Scientist: A glutamate on the acyl carrier protein of Lysobacter meets both helix 1 and helix 2 of this 87-residue minibinder.

The target is: MSETTAYDTLVEVFRDELAIDPARVHPGASLIGELGFDSIAFAIGLVSIEEKLGVTLRQEELIVCKTVGDVARLIEQTRDRVAAAGPALPAASAVPAQ

The starting binder is: SMTREEEAEQLRRDLDRLRRGLVEAARRRRLSEEKAERIARALVAFHRGEAREAGILSEEEIEAILEEAFRPLMRSARRMIARVAAQ

A model of the two together, with the target as the first chain:
């Protein structure tokens, strides 16, 4: 399932880029309260998610996410929004990988 | 109760702390300049939002402080990236 795939990648990003123990990560885990996210963690997360998943998130939308599940949902919503915009030739991050 | 000047100094200290954190991230990781710049922009946007929510500083004061901080933040990050690449 794409939700499971996006979620699994988030666990990898949290482990590899933010040094978060995967055992602490579950869909209901609070980013700030349980995982200790600060502004640097949000910034690294934003950039790393775009690199690994090809999804350009809006930082305003990411910083209001409360839980890991909220981030996974935001990723999926962003992919759906790009897909609905059609196959126009995007100038930047295009192309087959969207 | 904090004055506007006290809030402005707190924001500057927070941004300097973030500058040092970005340099440390660049030291520990192989960041490209492009990735570092994207991280820096996200940091600036995060602090812009926090300062707006606090409601003490005007929009003009917030933007002036953020612009003042962005150049040294990027300069420091680029220097560390170049140093790491030379290893």
């Amino acid at each position: 399932m794409s939700e499971t795939t996006a979620y699994d990648t988030l666990v990898e990003v949290f482990r590899d880029e933010l040094a978060i123990d995967p055992a602490r990560v579950h869909p209901g885990a609070s980013l700030i309260g349980e995982l200790g996210f600060d502004s640097i963690a949000f910034a690294i997360g934003l950039v790393s998610i775009e690199e690994k998943l090809g999804v350009t998130l809006r930082q305003e939308e990411l910083i209001v996410c409360k839980t890991v599940g909220d981030v996974a949902r935001l990723i999926e919503q962003t992919r759906d929004r790009v897909a609905a915009a059609g196959p126009a030739l995007p100038a930047a991050s295009a192309v087959p990988a969207q | 109760s904090m004055t506007r000047e006290e809030e402005a100094e707190q924001l500057r200290r927070d941004l300097d702390r973030l500058r040092r954190g970005l340099v440390e991230a660049a030291r520990r990781r192989r960041l490209s300049e492009e990735k570092a710049e994207r991280i820096a922009r996200a940091l600036v946007a995060f602090h812009r939002g926090e300062a707006r929510e606090a409601g003490i500083l005007s929009e003009e004061e917030i933007e002036a402080i953020l612009e003042e901080a962005f150049r040294p933040l990027m300069r420091s990050a680029r220097r560390m990236i170049a140093r790491v690449a030379a290893q």

Colleague: That is target Glu17. Binder helix 2 also lies across target Ile40, Ala43, Ile44 and Val47, a hydrophobic strip bordered by acidic Glu50 and Glu51. All structures and binding outcomes here are computed, not measured.

Scientist: Binder Lys35, in helix 2, forms salt bridges with target Glu17 and Glu51 and rests against Val47. Is binding gained or reduced with K35R?

Colleague: Neither; predicted binding is about unchanged, so the start remains the current lead. Arginine keeps the bridges and adds a hydrogen bond to target Ser48. Either positive side chain seems to suit this acidic spot.

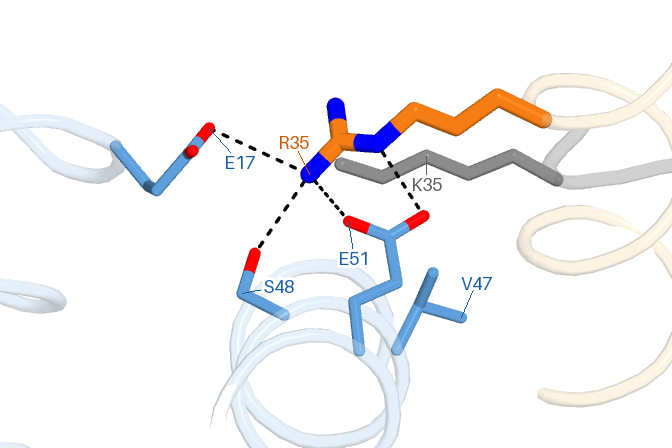
K35R with target Glu17, Val47, Ser48 and Glu51, showing the old side chain in gray, the new in orange and target residues in blue. Throughout, dashed lines are the polar contacts of just the one model drawn; the discussion ignores those that don't recur across predictions.

Scientist: In binder helix 2, Arg38 touches target Val47 and pairs with Glu50, Ile39 covers target Ile44 and Val47, and His47 grazes target Ser39. Do R38N, I39D and H47Q together leave affinity intact?

Colleague: No, predicted affinity drops sharply, and the variant has no reliable placement on the target. Losing a positive charge while pushing aspartate against a hydrophobic surface is a plausible cause, though the mutations can't be judged separately.

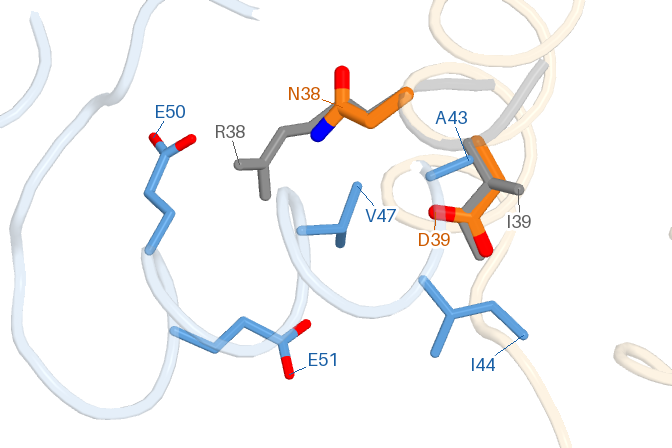
I39D and R38N, with the variant laid onto the earlier pose, near target Ile44, Val47 and Glu50.

Scientist: Binder Phe46, also in helix 2, contacts target Ser39 and Ile63. Should I expect a boost from F46V combined with K35V and I39A, which replace the bridging lysine and the isoleucine over the strip?

Colleague: No, expect a steep decline. No trustworthy bound arrangement emerges. All three side chains shrink, probably sacrificing both charge pairing and hydrophobic contact, but no single mutation can take the blame.

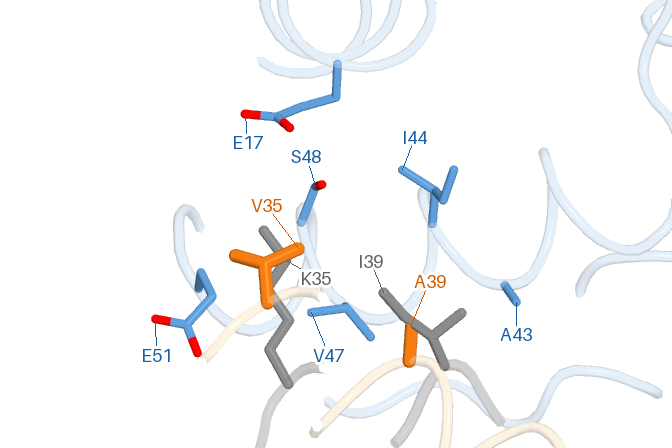
K35V and I39A with target Glu17, Ile44, Val47 and Glu51.

Scientist: F46I replaces only that ring beside target Ser39 and Ile63. Is this variant a better binder than the current lead?

Colleague: Yes, it's predicted to be better, and it becomes the current lead. Binder Ile46 nestles among target Phe42, Ala43, Gln59 and Ile63, while binder His47 settles against target Ser39. A branched aliphatic side chain may fit this largely nonpolar patch better than a flat ring.

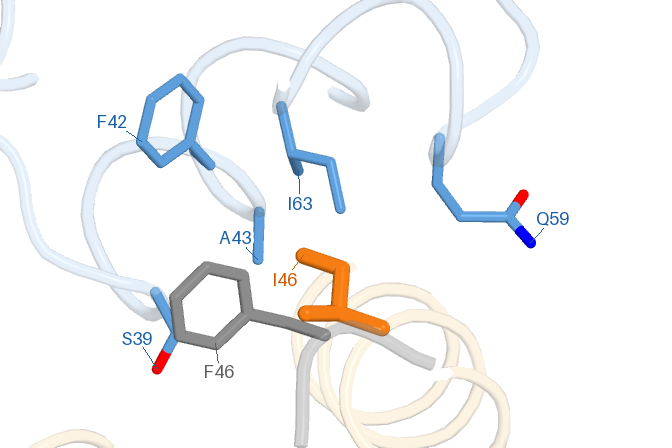
F46I with target Ser39, Phe42, Ala43, Gln59 and Ile63.

Scientist: Binder Glu67, in helix 3, has no lasting contact with the target. After E67R, how well does the design bind?

Colleague: About as well as before, by prediction, so the mutation isn't kept. Arginine doesn't engage the target either, which probably explains why reversing the charge matters little.

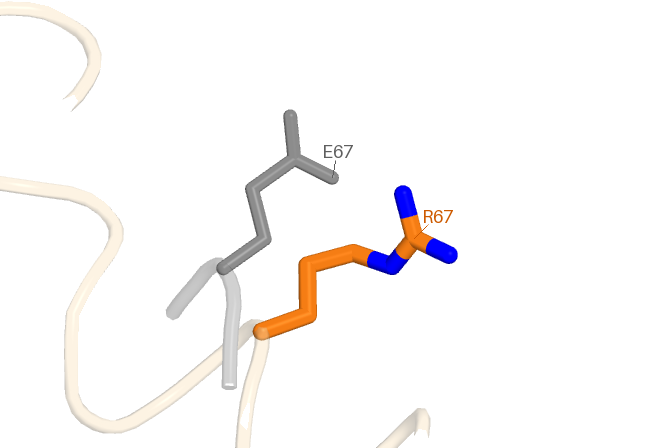
E67R, with no target residue near enough to be drawn.

Scientist: Binder Ile46 touches target Phe42, Ala43, Gln59 and Ile63. Is binding gained or reduced with I46V?

Colleague: Greatly reduced, in the prediction. Valine retains only target Gln59, and binder Ala42, Ala45 and His47 lose contacts too. It is just one carbon smaller, so isoleucine's extra reach appears to help seat this whole stretch of helix.

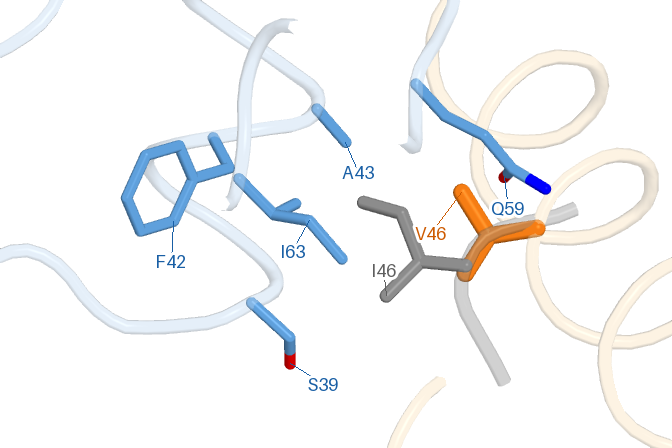
I46V with target Phe42, Ala43, Gln59 and Ile63.

Scientist: Binder Arg38 lies against target Val47 and forms a salt bridge with Glu50. Does R38E leave affinity intact?

Colleague: No, modelled affinity falls a long way, and the binder's position becomes uncertain. A negative charge facing target Glu50 and Glu51 likely turns attraction into repulsion.

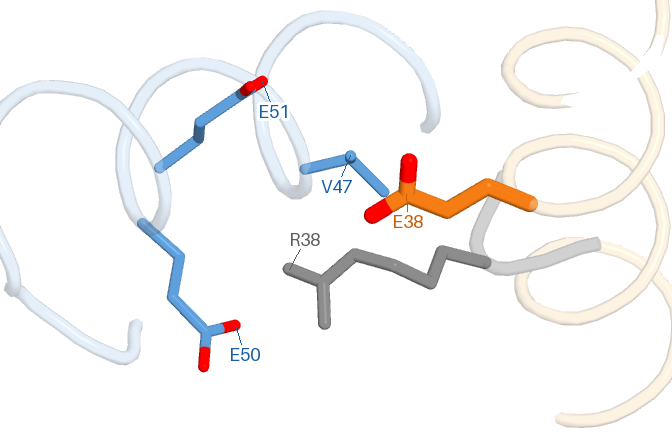
R38E with target Val47, Glu50 and Glu51.

Scientist: Binder Arg29, in helix 1, touches target Glu17 and Leu18 and hydrogen-bonds to the Glu17 backbone. Should I expect R29Y to boost binding?

Colleague: No, expect a large decline. Tyrosine touches target Glu17, Leu18 and Ile44, but the backbone bond is gone, and binder His47 lets go of target Ser39. The rigid ring may disturb how the binder sits.

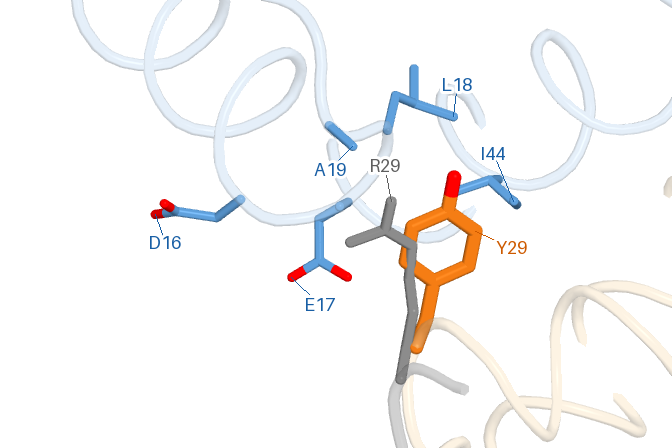
R29Y with target Glu17, Leu18 and Ile44.

Scientist: Binder Ala42, in helix 2, sits against target Ala43. Is the A42I variant a better binder than the current lead?

Colleague: No, it's predicted to be poorer. Isoleucine reaches target Leu46 as well as Ala43, but the binder shifts. Although new contacts form elsewhere, binder Ile46 loses target Ala43, Gln59 and Ile63. Alanine's small size probably lets the helices lie close.

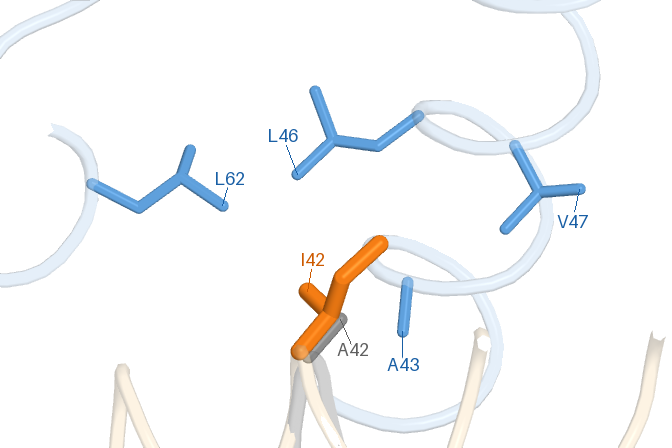
A42I, with the old binder laid onto the new pose, near target Ala43, Leu46, Val47 and Leu62.

Scientist: Binder Leu31, in the loop between helices 1 and 2, only brushes target Glu17. After L31F, how well does the design bind?

Colleague: Better than before, according to the prediction, so L31F joins F46I in the current lead. Phenylalanine reaches target Ile44, plausibly covering more of the hydrophobic strip.

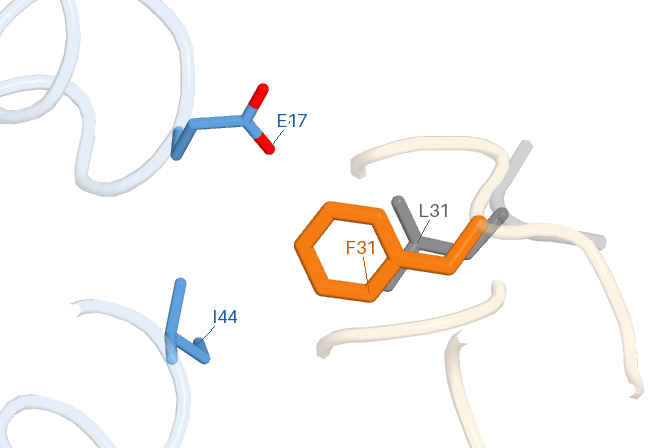
L31F with target Glu17 and Ile44.

Scientist: Binder Leu18, in helix 1, contacts target Ile40, binder Phe31 meets target Ile44, and binder His47 hydrogen-bonds to target Ser39. Is binding gained or reduced with L18A, F31L and H47Y together?

Colleague: Predicted binding is reduced. Alanine scarcely reaches target Ile40 and the loop leucine makes no stable contact, while tyrosine preserves the bond to target Ser39. Lost hydrophobic contact is a likely cause, but each mutation's share is unknown.

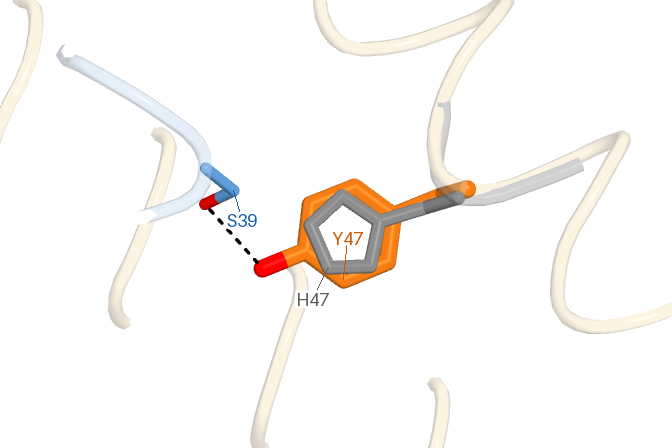
H47Y with target Ser39.

Scientist: Another variant combines L18A, R29L and E53R. Binder Leu18 rests on target Ile40, binder Arg29 bonds to the target Glu17 backbone, and binder Glu53, in helix 2, has no regular partner. Is affinity left intact?

Colleague: Predicted affinity actually increases, and all three mutations enter the current lead. Binder Leu29 lies against target Glu17, while Ala18 and Arg53 just skim target Ser39 and Ile63, respectively. Binder Arg28 takes over the backbone bond and binder Leu22 covers target Ile40, although Phe31 leaves target Ile44. Neighbours seem to fill the vacated roles, and the gain can't be assigned to one mutation.

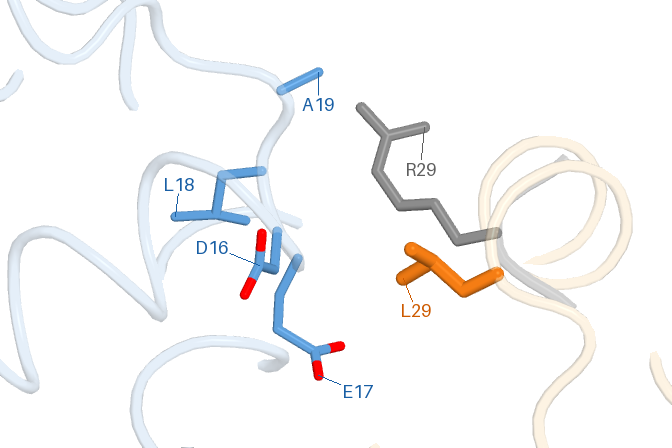
R29L with target Asp16, Glu17, Leu18 and Ala19.

Scientist: With binder Leu29 now against target Glu17, should I expect L29K to boost binding?

Colleague: No, expect a decline. Lysine also touches target Glu17, so the contacts don't explain the difference. It forms no salt bridge, and may pay for shedding water without getting anything back.

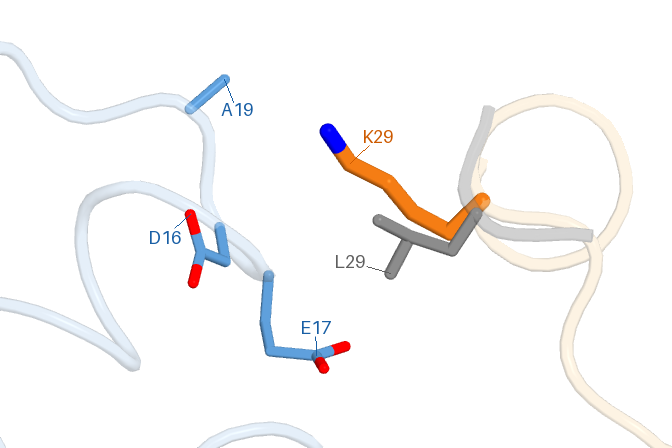
L29K with target Asp16, Glu17 and Ala19.

Scientist: Binder Arg38 now pairs with target Glu50 and Glu51, besides touching Val47. Is the R38Q variant a better binder than the current lead?

Colleague: No, it's modelled as a poorer one. Glutamine stays on target Val47 but loses the salt bridges, and binder Arg28 loses its backbone bond. Together with R38E, this suggests that the positive charge itself matters.

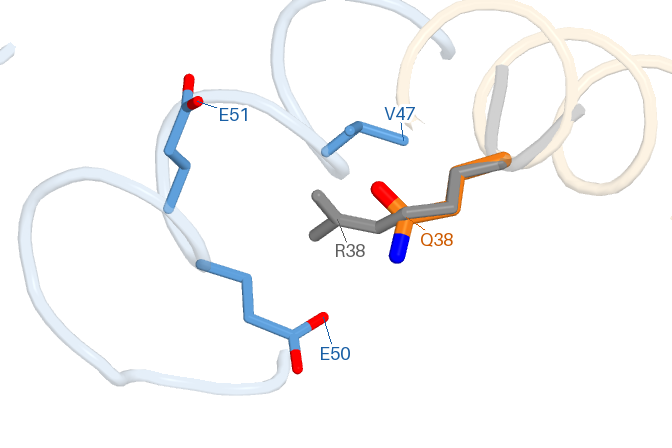
R38Q with target Val47, Glu50 and Glu51.

Scientist: Binder Arg53 makes only glancing contact with target Ile63. After R53Y, how well does the design bind?

Colleague: Less well than before, the prediction says. Tyrosine makes no persistent contact, and so small a change in contacts hardly explains the decline. Longer-range attraction between arginine and this acidic target is one possibility.

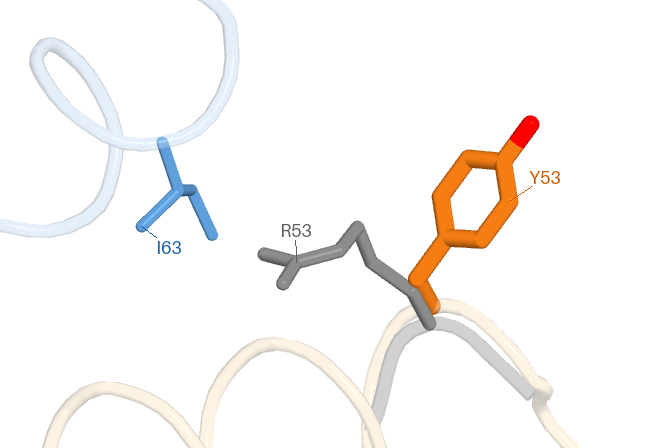
R53Y with target Ile63.

Scientist: Binder Leu43, in helix 2, spans target Ser39, Ile40 and Ala43. Is binding gained or reduced with L43T?

Colleague: Computed binding is reduced. Threonine holds only target Ile40, and binder Arg28 loses its backbone bond, though Phe31 returns to target Ile44. A shorter, more polar side chain probably covers this end of the strip poorly.

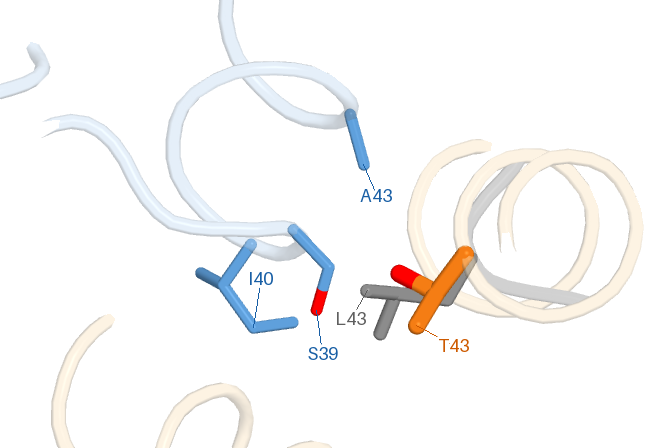
L43T with target Ser39, Ile40 and Ala43.

Scientist: Binder Arg28, in helix 1, supplies that hydrogen bond to the target Glu17 backbone. Does R28H leave affinity intact?

Colleague: No, predicted affinity drops. Histidine finds no stable partner, presumably because it is too short to reach the backbone. Binder Phe31 again regains target Ile44 without making up the loss.

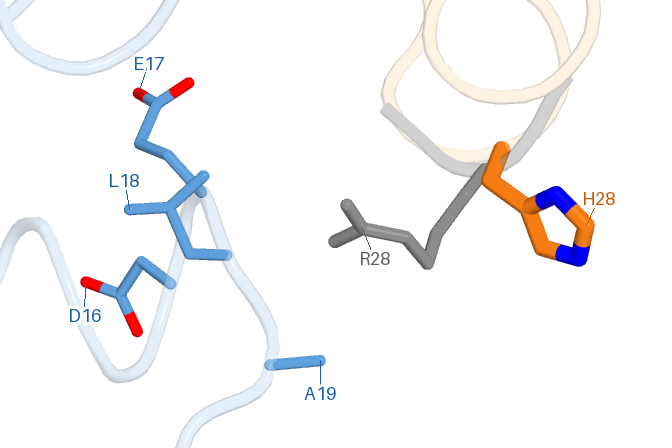
R28H with target Asp16, Glu17, Leu18 and Ala19.

Scientist: Binder Glu67, Arg71 and Leu73, all in helix 3, make no sustained contact with the target. Should I expect E67R, R71E and L73M together to boost binding?

Colleague: No, expect essentially no change, so the current lead stays. The new side chains don't engage the target either, which likely accounts for the result. Binder Leu22 loses its contact with target Ile40 at no evident cost.

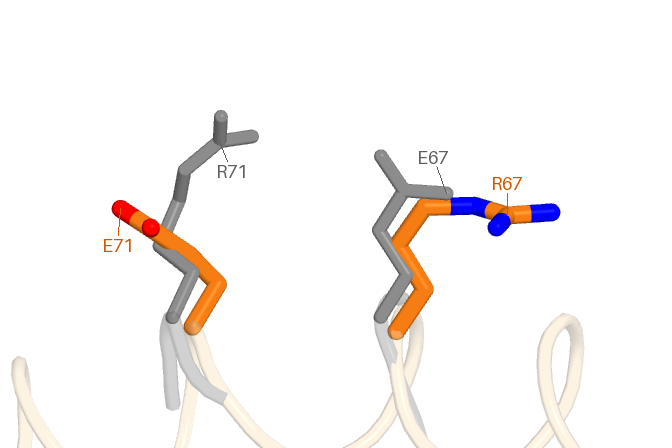
E67R and R71E, with no target residue near enough to be drawn.

Scientist: Which design ranks highest overall?

Colleague: The one carrying L18A, R29L, L31F, F46I and E53R. Its interface is modelled with confidence, and it is predicted to bind far better than the start.

Its sequence is: SMTREEEAEQLRRDLDRARRGLVEAARRLRFSEEKAERIARALVAIHRGEARRAGILSEEEIEAILEEAFRPLMRSARRMIARVAAQ

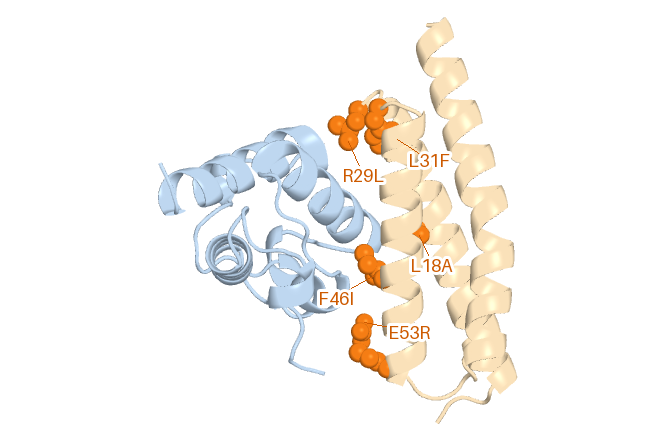
The whole final complex, with the target in pale blue, the binder in pale orange and side chains that differ from the start as orange spheres.

Scientist: What does this target want from a binder?

Colleague: The predictions favor a helix with a closely fitted hydrophobic face and positive charge beside it. Binder Ile39 and Leu43 cover the target's nonpolar strip, though position 39 is only varied alongside other mutations. Small Ala42 seems to allow a close approach, and isoleucine suits binder position 46 better than phenylalanine or valine. The target's glutamates favor lysine or arginine at binder position 35 and arginine at 38.

Around target Glu17, they favor binder Arg28 for the backbone bond, with leucine next to it at 29. Binder Phe31 helps when introduced, although its contact comes and goes, and Arg53 is preferred to tyrosine for unclear reasons. The helix 3 mutations make little difference.

On the binder, the predictions argue against a neutral or negative residue at 38, extra bulk at 42, shorter side chains at 28, 43 or 46, and tyrosine or lysine at 29.